# Fitting a helical minibinder to the ribonuclease VapC

The site on the bacterial ribonuclease VapC posed a problem of mixed chemistry. Leucines and alanines on its helices lay among loops bearing arginines, a proline and exposed backbone, so a binder had to cover nonpolar surface while accommodating charged and hydrogen-bonding groups.

Target sequence: MIIADTGFWLALANRRDRWHQAATAWLTQPTEGLITTWPVATETCHLLLSRVGEHAQQAFIHSLRDGAADLFAIDRSHLPRLAELMQQYSDLPMDLADASLVVLAEALGHGRILSTDERDFQTYRWKRHAPFDNQLSTSSPT

Starting minibinder, 84 residues: NRDDVDALFRELFREFRRRLRRAGVDPFSDDDDDKNFYDFLFTLIEYRLLNILRNRGYSDEEIREILAEFEEYVAEEFARRRRQ

The two are predicted to dock like this:
Amino acid sequence: MIIADTGFWLALANRRDRWHQAATAWLTQPTEGLITTWPVATETCHLLLSRVGEHAQQAFIHSLRDGAADLFAIDRSHLPRLAELMQQYSDLPMDLADASLVVLAEALGHGRILSTDERDFQTYRWKRHAPFDNQLSTSSPT
Amino acid sequence: NRDDVDALFRELFREFRRRLRRAGVDPFSDDDDDKNFYDFLFTLIEYRLLNILRNRGYSDEEIREILAEFEEYVAEEFARRRRQ
Repeated sequence: MIIADTGFWLALANRRDRWHQAATAWLTQPTEGLITTWPVATETCHLLLSRVGEHAQQAFIHSLRDGAADLFAIDRSHLPRLAELMQQYSDLPMDLADASLVVLAEALGHGRILSTDERDFQTYRWKRHAPFDNQLSTSSPT
Repeated sequence: NRDDVDALFRELFREFRRRLRRAGVDPFSDDDDDKNFYDFLFTLIEYRLLNILRNRGYSDEEIREILAEFEEYVAEEFARRRRQ
């Protein structure tokens, strides 16, 4: 399963997003399944409601109900690691949604991600030193 | 099984149309916000179809063909209903 960030979901919902075509193309190909975190889903719902509208938020939550992505639960046992990450990256700053994706990568044992935030995910590390592998791109592959 | 695919098409189109209607979005609208929501919702419905077909063991090539057929099916269903 490949990780999807908030920006990936928002790009699907906005035809004018520079990532819209890449995100849509990724979903229309029979590739691996998606996984995200509940903090990312919450942030996505909030931004869809405020930027696009109520019906977009409903469409997103219904798609999750229908299995569009697996959802990784964050609980109290994750809080020490989340706090550590947010302190380590405090000058960006790292928000909870991004911290939850690092925790997810550590739980999965890989950092393959669909993210519109190239800069931040080039900076973040999981398991101290492991880089993320962002497979979402607006440029042609070689 | 072609009968199973036809049943999926009918079910998913009915849901797609219902959600467009609840949102007040005309499938033939020239409004940018309406086109935006149409594309977003269609992508999610199409991805649901993809996941169902993958879980039923269809090959990647079969899935691509069926997804293209679904797009055509949706366009024709709206055109037919517009003519009434």

All structures and binding outcomes here were predicted by computation, and none was measured. Each step made substitutions in the template, meaning the best design up to that point.

## Step 1: F37Y and Y47Q

On the binder's second helix, F37 rested against target H55 and A56, and Y47 against target L27, L34 and A68. With tyrosine at 37 and glutamine at 47, predicted binding was greatly reduced, and the template was kept. No reliable pose emerged. Either the added hydroxyl or the lost ring may have disturbed packing.

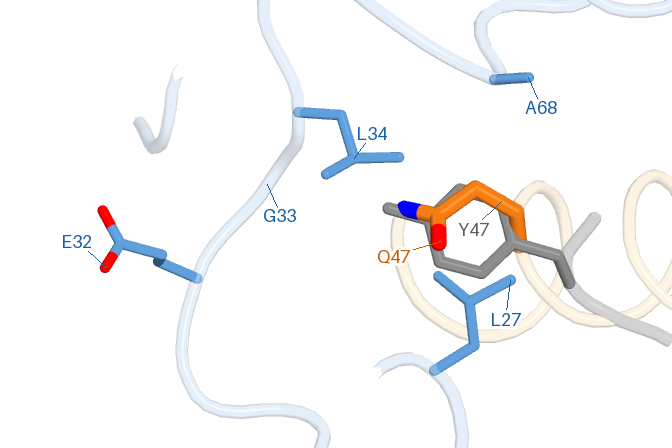
Y47Q beside target L27, L34 and A68, with the old side chain gray, the new one orange and target residues blue. The close-ups each come from a single predicted structure, whose polar contacts are dashed; the description keeps to bonds found in a majority of the models.

## Step 2: L67F

Binder L67, on the third helix, only grazed target T28. Phenylalanine there was computed to be unfavorable and was dropped. The ring found no consistent target contact, although binder R54 gained packing and a backbone hydrogen bond at target P30. These contacts did not explain the decline.

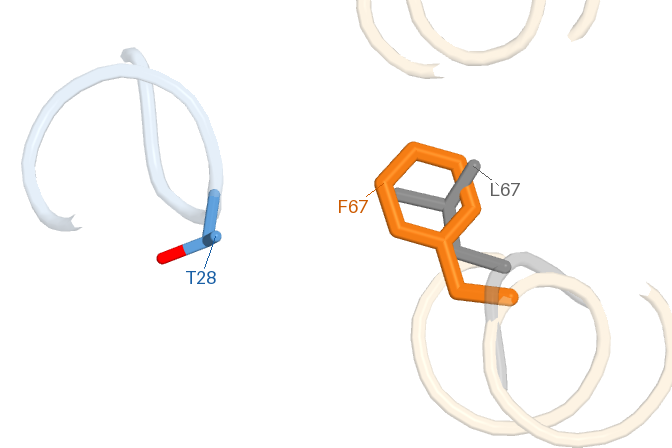
L67F near target T28.

## Step 3: N36E and L44R

Binder N36 hydrogen-bonded to the backbone of target A13 and R15 and leaned on R15, while binder L44 covered target A59 and S63. The calculation strongly disfavored the glutamate and arginine pair, which was discarded. The binder could not be placed with confidence, perhaps because glutamate was too long or arginine brought charge into a packed position.

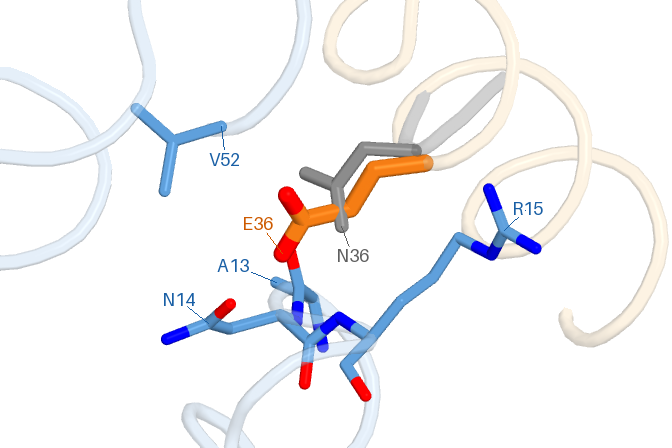
N36E laid onto the earlier design's pose, near target A13, N14 and R15.

## Step 4: N36D and Y47K

Binder N36, at the target's A13 and R15 backbone, became aspartate, and binder Y47, over target L27, L34 and A68, became lysine. Predicted binding was improved, and this design became the template.

D36 kept a hydrogen bond to the R15 backbone, added a salt bridge to that arginine and touched target N14. K47 lay along L27 and A68 and hydrogen-bonded to the L27 backbone. Aspartate offers charge at asparagine's size, and lysine a nonpolar stem with a polar tip, so either could have helped.

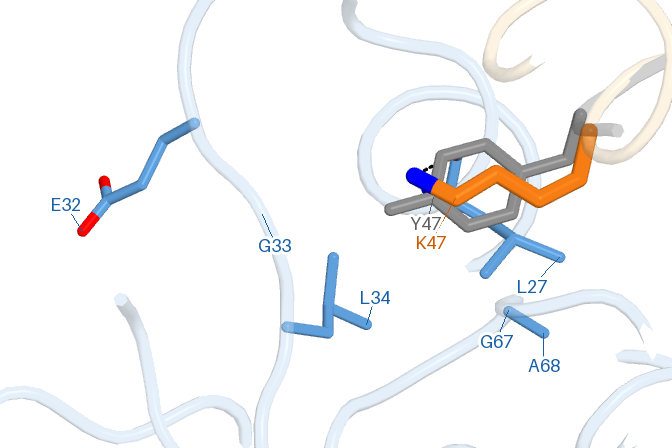
Y47K among target L27, L34, G67 and A68.

## Step 5: A23L and D36T

Leucine replaced A23, which met target H55 from the binder's first helix, and threonine replaced binder D36, the partner of target N14 and R15. Together they were predicted to be very harmful, so the template stood. No dependable complex was obtained. Threonine could not supply the salt bridge, and leucine may have crowded H55.

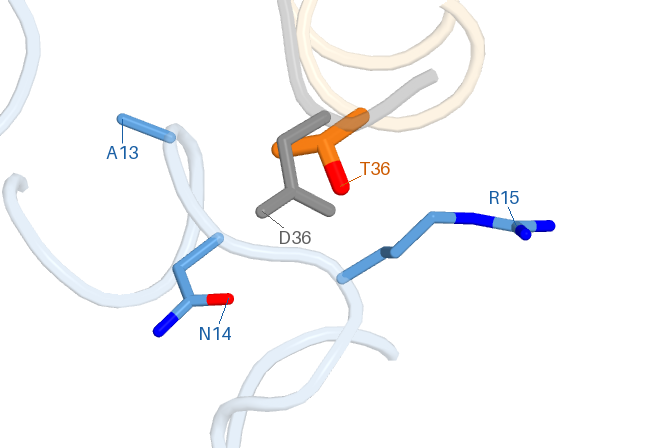
D36T beside target A13, N14 and R15.

## Step 6: R22Q and L44Y

Binder R22 brushed target H55, and binder L44 sat on target A59 and S63. Changing them to glutamine and tyrosine sharply reduced predicted binding, and neither was kept. The pose was uncertain. As in step 3, a larger residue at 44 may not have fitted, though it was again accompanied by another substitution.

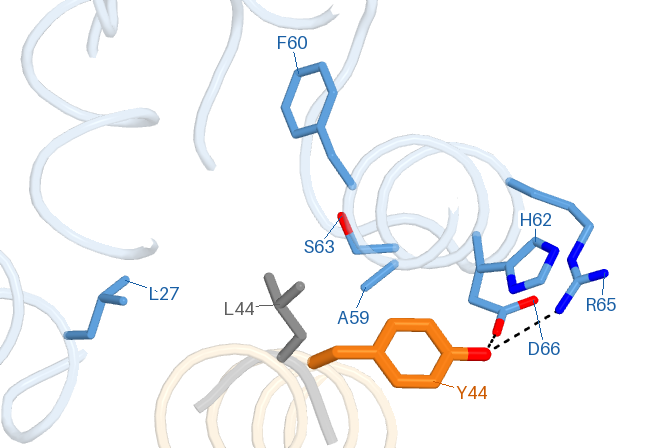
L44Y near target A59, F60, H62 and S63.

## Step 7: D36Y and D60I

Two binder aspartates were replaced: D36, paired with target R15, and third-helix D60, against target P30 and T31. The combination was computed to be highly unfavorable and was set aside. Without a trustworthy pose, lost charge pairing at 36 and lost polarity at 60 were both plausible causes.

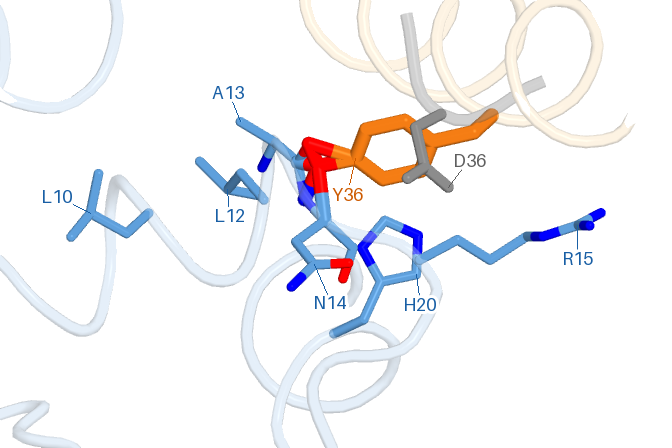
D36Y near target A13, N14, R15 and H20.

## Step 8: K35Q

K35, on the binder's second helix, lay against target R15. Glutamine left predicted binding essentially unchanged, and the template retained lysine. Q35 preserved the packing and hydrogen-bonded to R15, while binder D36 gained a salt bridge to target R16. Such polar contacts compete with water, which may explain why they brought no net benefit.

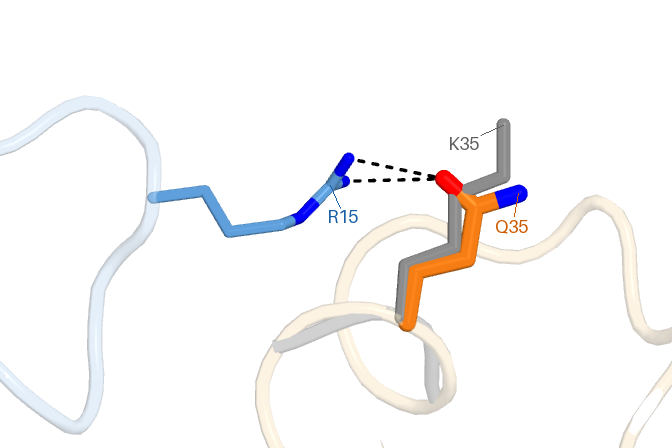
K35Q next to target R15.

## Step 9: D60L and R64M

On the binder's third helix, D60 touched target P30 and T31, and R64 also met that proline. Leucine and methionine in their places were heavily disfavored by the calculation and were not adopted. No convincing bound arrangement was found. Although proline can pack well with nonpolar groups, at least one of these positions apparently needed a polar side chain.

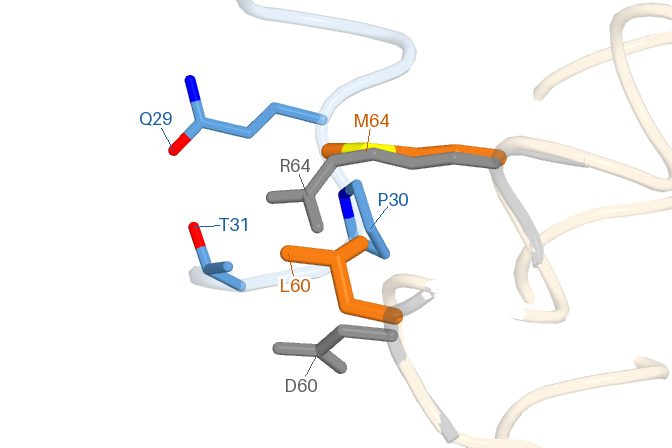
D60L and R64M laid onto the earlier design's pose, by target Q29, P30 and T31.

## Step 10: T43K and L50M

Along the binder's second helix, T43 contacted target T24 and L27, and L50 contacted target T28 and P30. Predicted binding was much reduced with lysine and methionine, leaving the template as it was. The binder's placement was unresolved. Longer, more flexible side chains may have fitted poorly where compact, branched ones had sat.

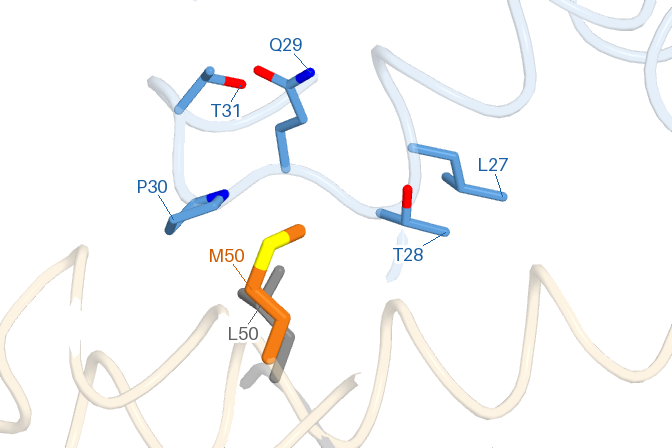
L50M alongside target residues L27 to T31.

## Step 11: D39S

Binder D39, on the second helix, rested on target R15 without forming a salt bridge in this template. Serine was predicted to be helpful and was carried forward.

S39 still touched R15 and gained a hydrogen bond to target H20. Elsewhere, binder L50 reached target Q29, and binder N51 lost a hydrogen bond to the target D66 backbone. With binder D32 and D36 already pairing with R15, a small hydroxyl was probably more useful here than another carboxylate.

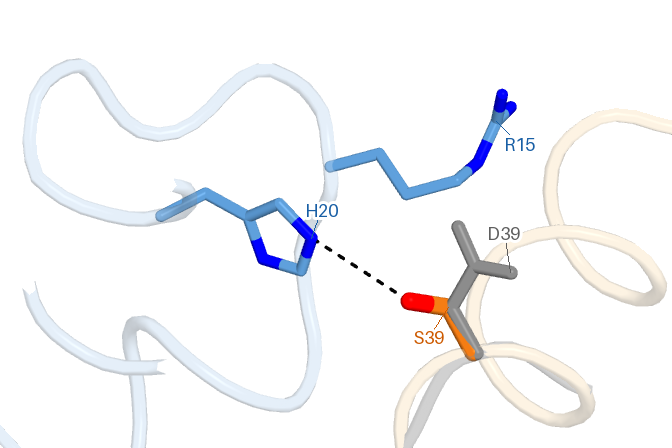
D39S with target R15 and H20.

## Step 12: R64M

Binder R64, against target P30, became methionine, this time alone. The substitution was predicted to be harmless but offered no clear gain, so arginine stayed. M64 maintained the proline contact, suggesting that this packing needed no charge. That pointed to D60L as the likelier problem in step 9, although the template had since changed.

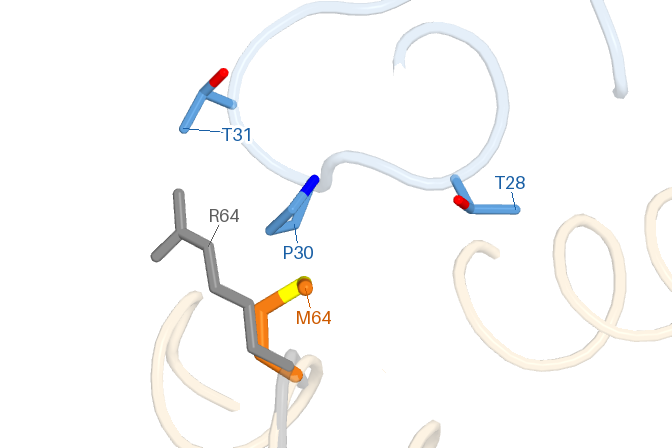
R64M near target T28, P30 and T31.

## Step 13: L50F

Binder L50 nestled against target T28, Q29 and P30. The calculation strongly disfavored phenylalanine, and leucine remained. F50 still met T28 and P30 but not Q29, and binder I63 and R64 lost their contact with P30. The bulkier ring may have held the third helix away from the target loop.

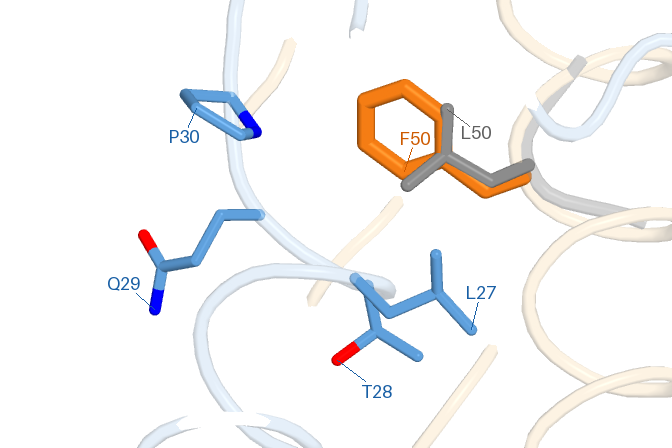
L50F beside target L27, T28, Q29 and P30.

## Step 14: D36Q

Binder D36 touched target N14 and held target R15 by both backbone and side chain. Glutamine alone greatly reduced predicted binding and was rejected. Q36 merely rested on R15, with neither hydrogen bond nor salt bridge. Binder S39 also lost its bond to target H20, and binder T43 its contact with target L27. Since neutral asparagine had also bonded to this backbone, extra length probably mattered alongside the lost charge.

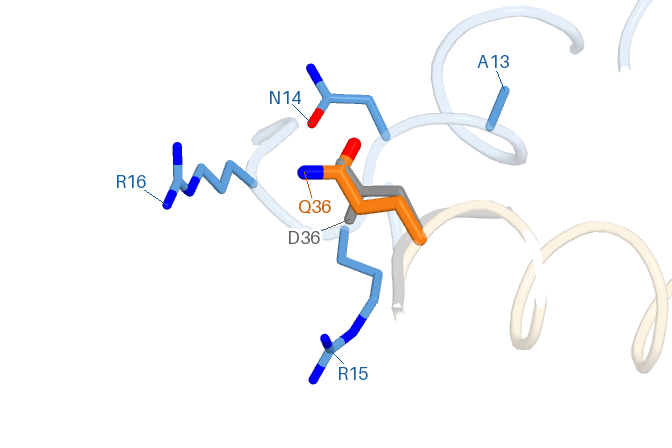
D36Q by target A13, N14, R15 and R16.

## Step 15: N51V and D60N

Binder N51, hydrogen-bonded to the target G67 backbone, became valine, and binder D60, on target P30 and T31, became asparagine. The pair was computed to be favorable, and both entered the template.

V51 only skimmed target D66 and G67, N60 kept the aspartate's packing, and binder R64 gained a hydrogen bond to the target T142 backbone. Removing charge at 60 while preserving size and polarity may have helped, but neither substitution was tested alone.

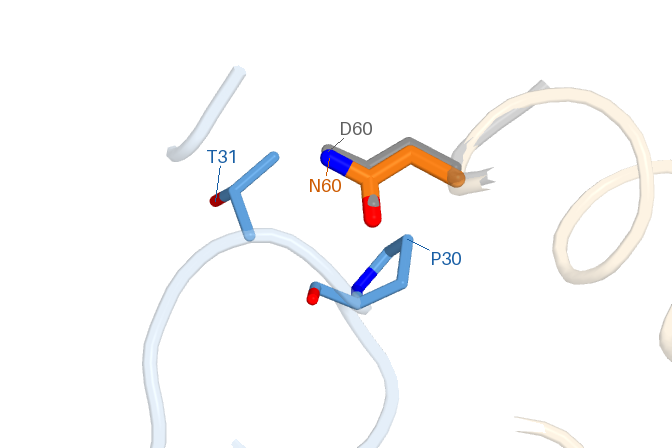
D60N against target P30 and T31.

## Step 16: R48Y

R48, on the binder's second helix, formed a salt bridge with target D66 while lying near the like-charged target R65. Tyrosine was predicted to be severely harmful and was not retained. No reliable pose remained, suggesting that pairing with D66 outweighed any repulsion from R65, or that the ring did not fit.

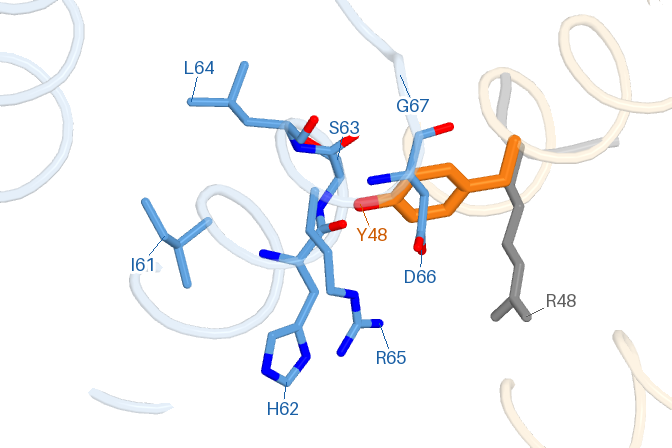
R48Y laid onto the earlier design's pose, near target S63, R65 and D66.

## Step 17: D32A and L41M

Binder D32 formed salt bridges with target R15 and R16, whereas binder L41 scarcely reached target A59. With alanine and methionine, predicted binding was reduced, and the template was kept. M41 settled onto A59, but A32 hardly met R15, and hydrogen bonds from binder R19 to target H62 and binder R64 to target T142 disappeared. The lost charge pairing plausibly cost more than the new packing returned.

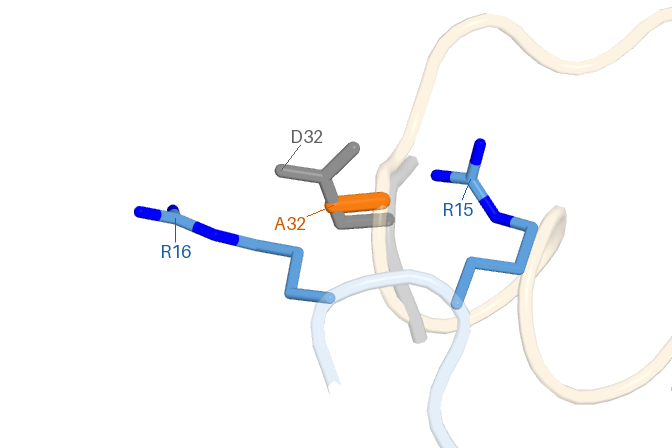
D32A near target R15 and R16.

## The resulting design: N36D, D39S, Y47K, N51V and D60N

The best design was the template from step 15, whose predicted binding was greatly improved over the start and whose interface was modelled with confidence.

Final sequence: NRDDVDALFRELFREFRRRLRRAGVDPFSDDDDDKDFYSFLFTLIEKRLLVILRNRGYSNEEIREILAEFEEYVAEEFARRRRQ

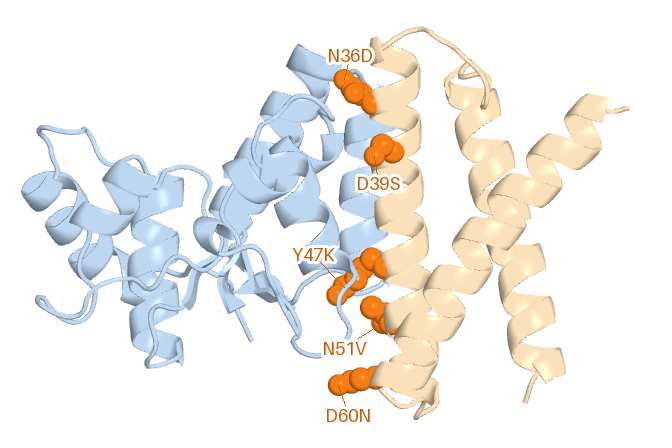
The whole final complex, with the target pale blue, the binder pale orange and side chains that differ from the start as orange spheres.

## What VapC wanted from a binder

The predictions favored an interface carried by the binder's second helix. At one end, aspartates at 32 and 36 faced the target's R15 and R16 loop, with serine at 39 bonding to target H20. In the middle, binder F37, F40 and L44 covered largely nonpolar surface, though none was varied alone. Farther along, the favored design had lysine at 47 for the target L27 backbone, arginine at 48 for target D66, and leucine at 50 for the target P30 loop. A small polar residue at binder position 60 also met that loop, with asparagine favored together with valine at 51.

Binder positions 35 and 64 tolerated glutamine and methionine, respectively. The calculations argued most directly against glutamine at 36 and aromatic rings at 48 or 50. On the weaker evidence of paired substitutions, they also discouraged larger residues at 43 or 44, nonpolar ones at 60, and removal of the acid at 32.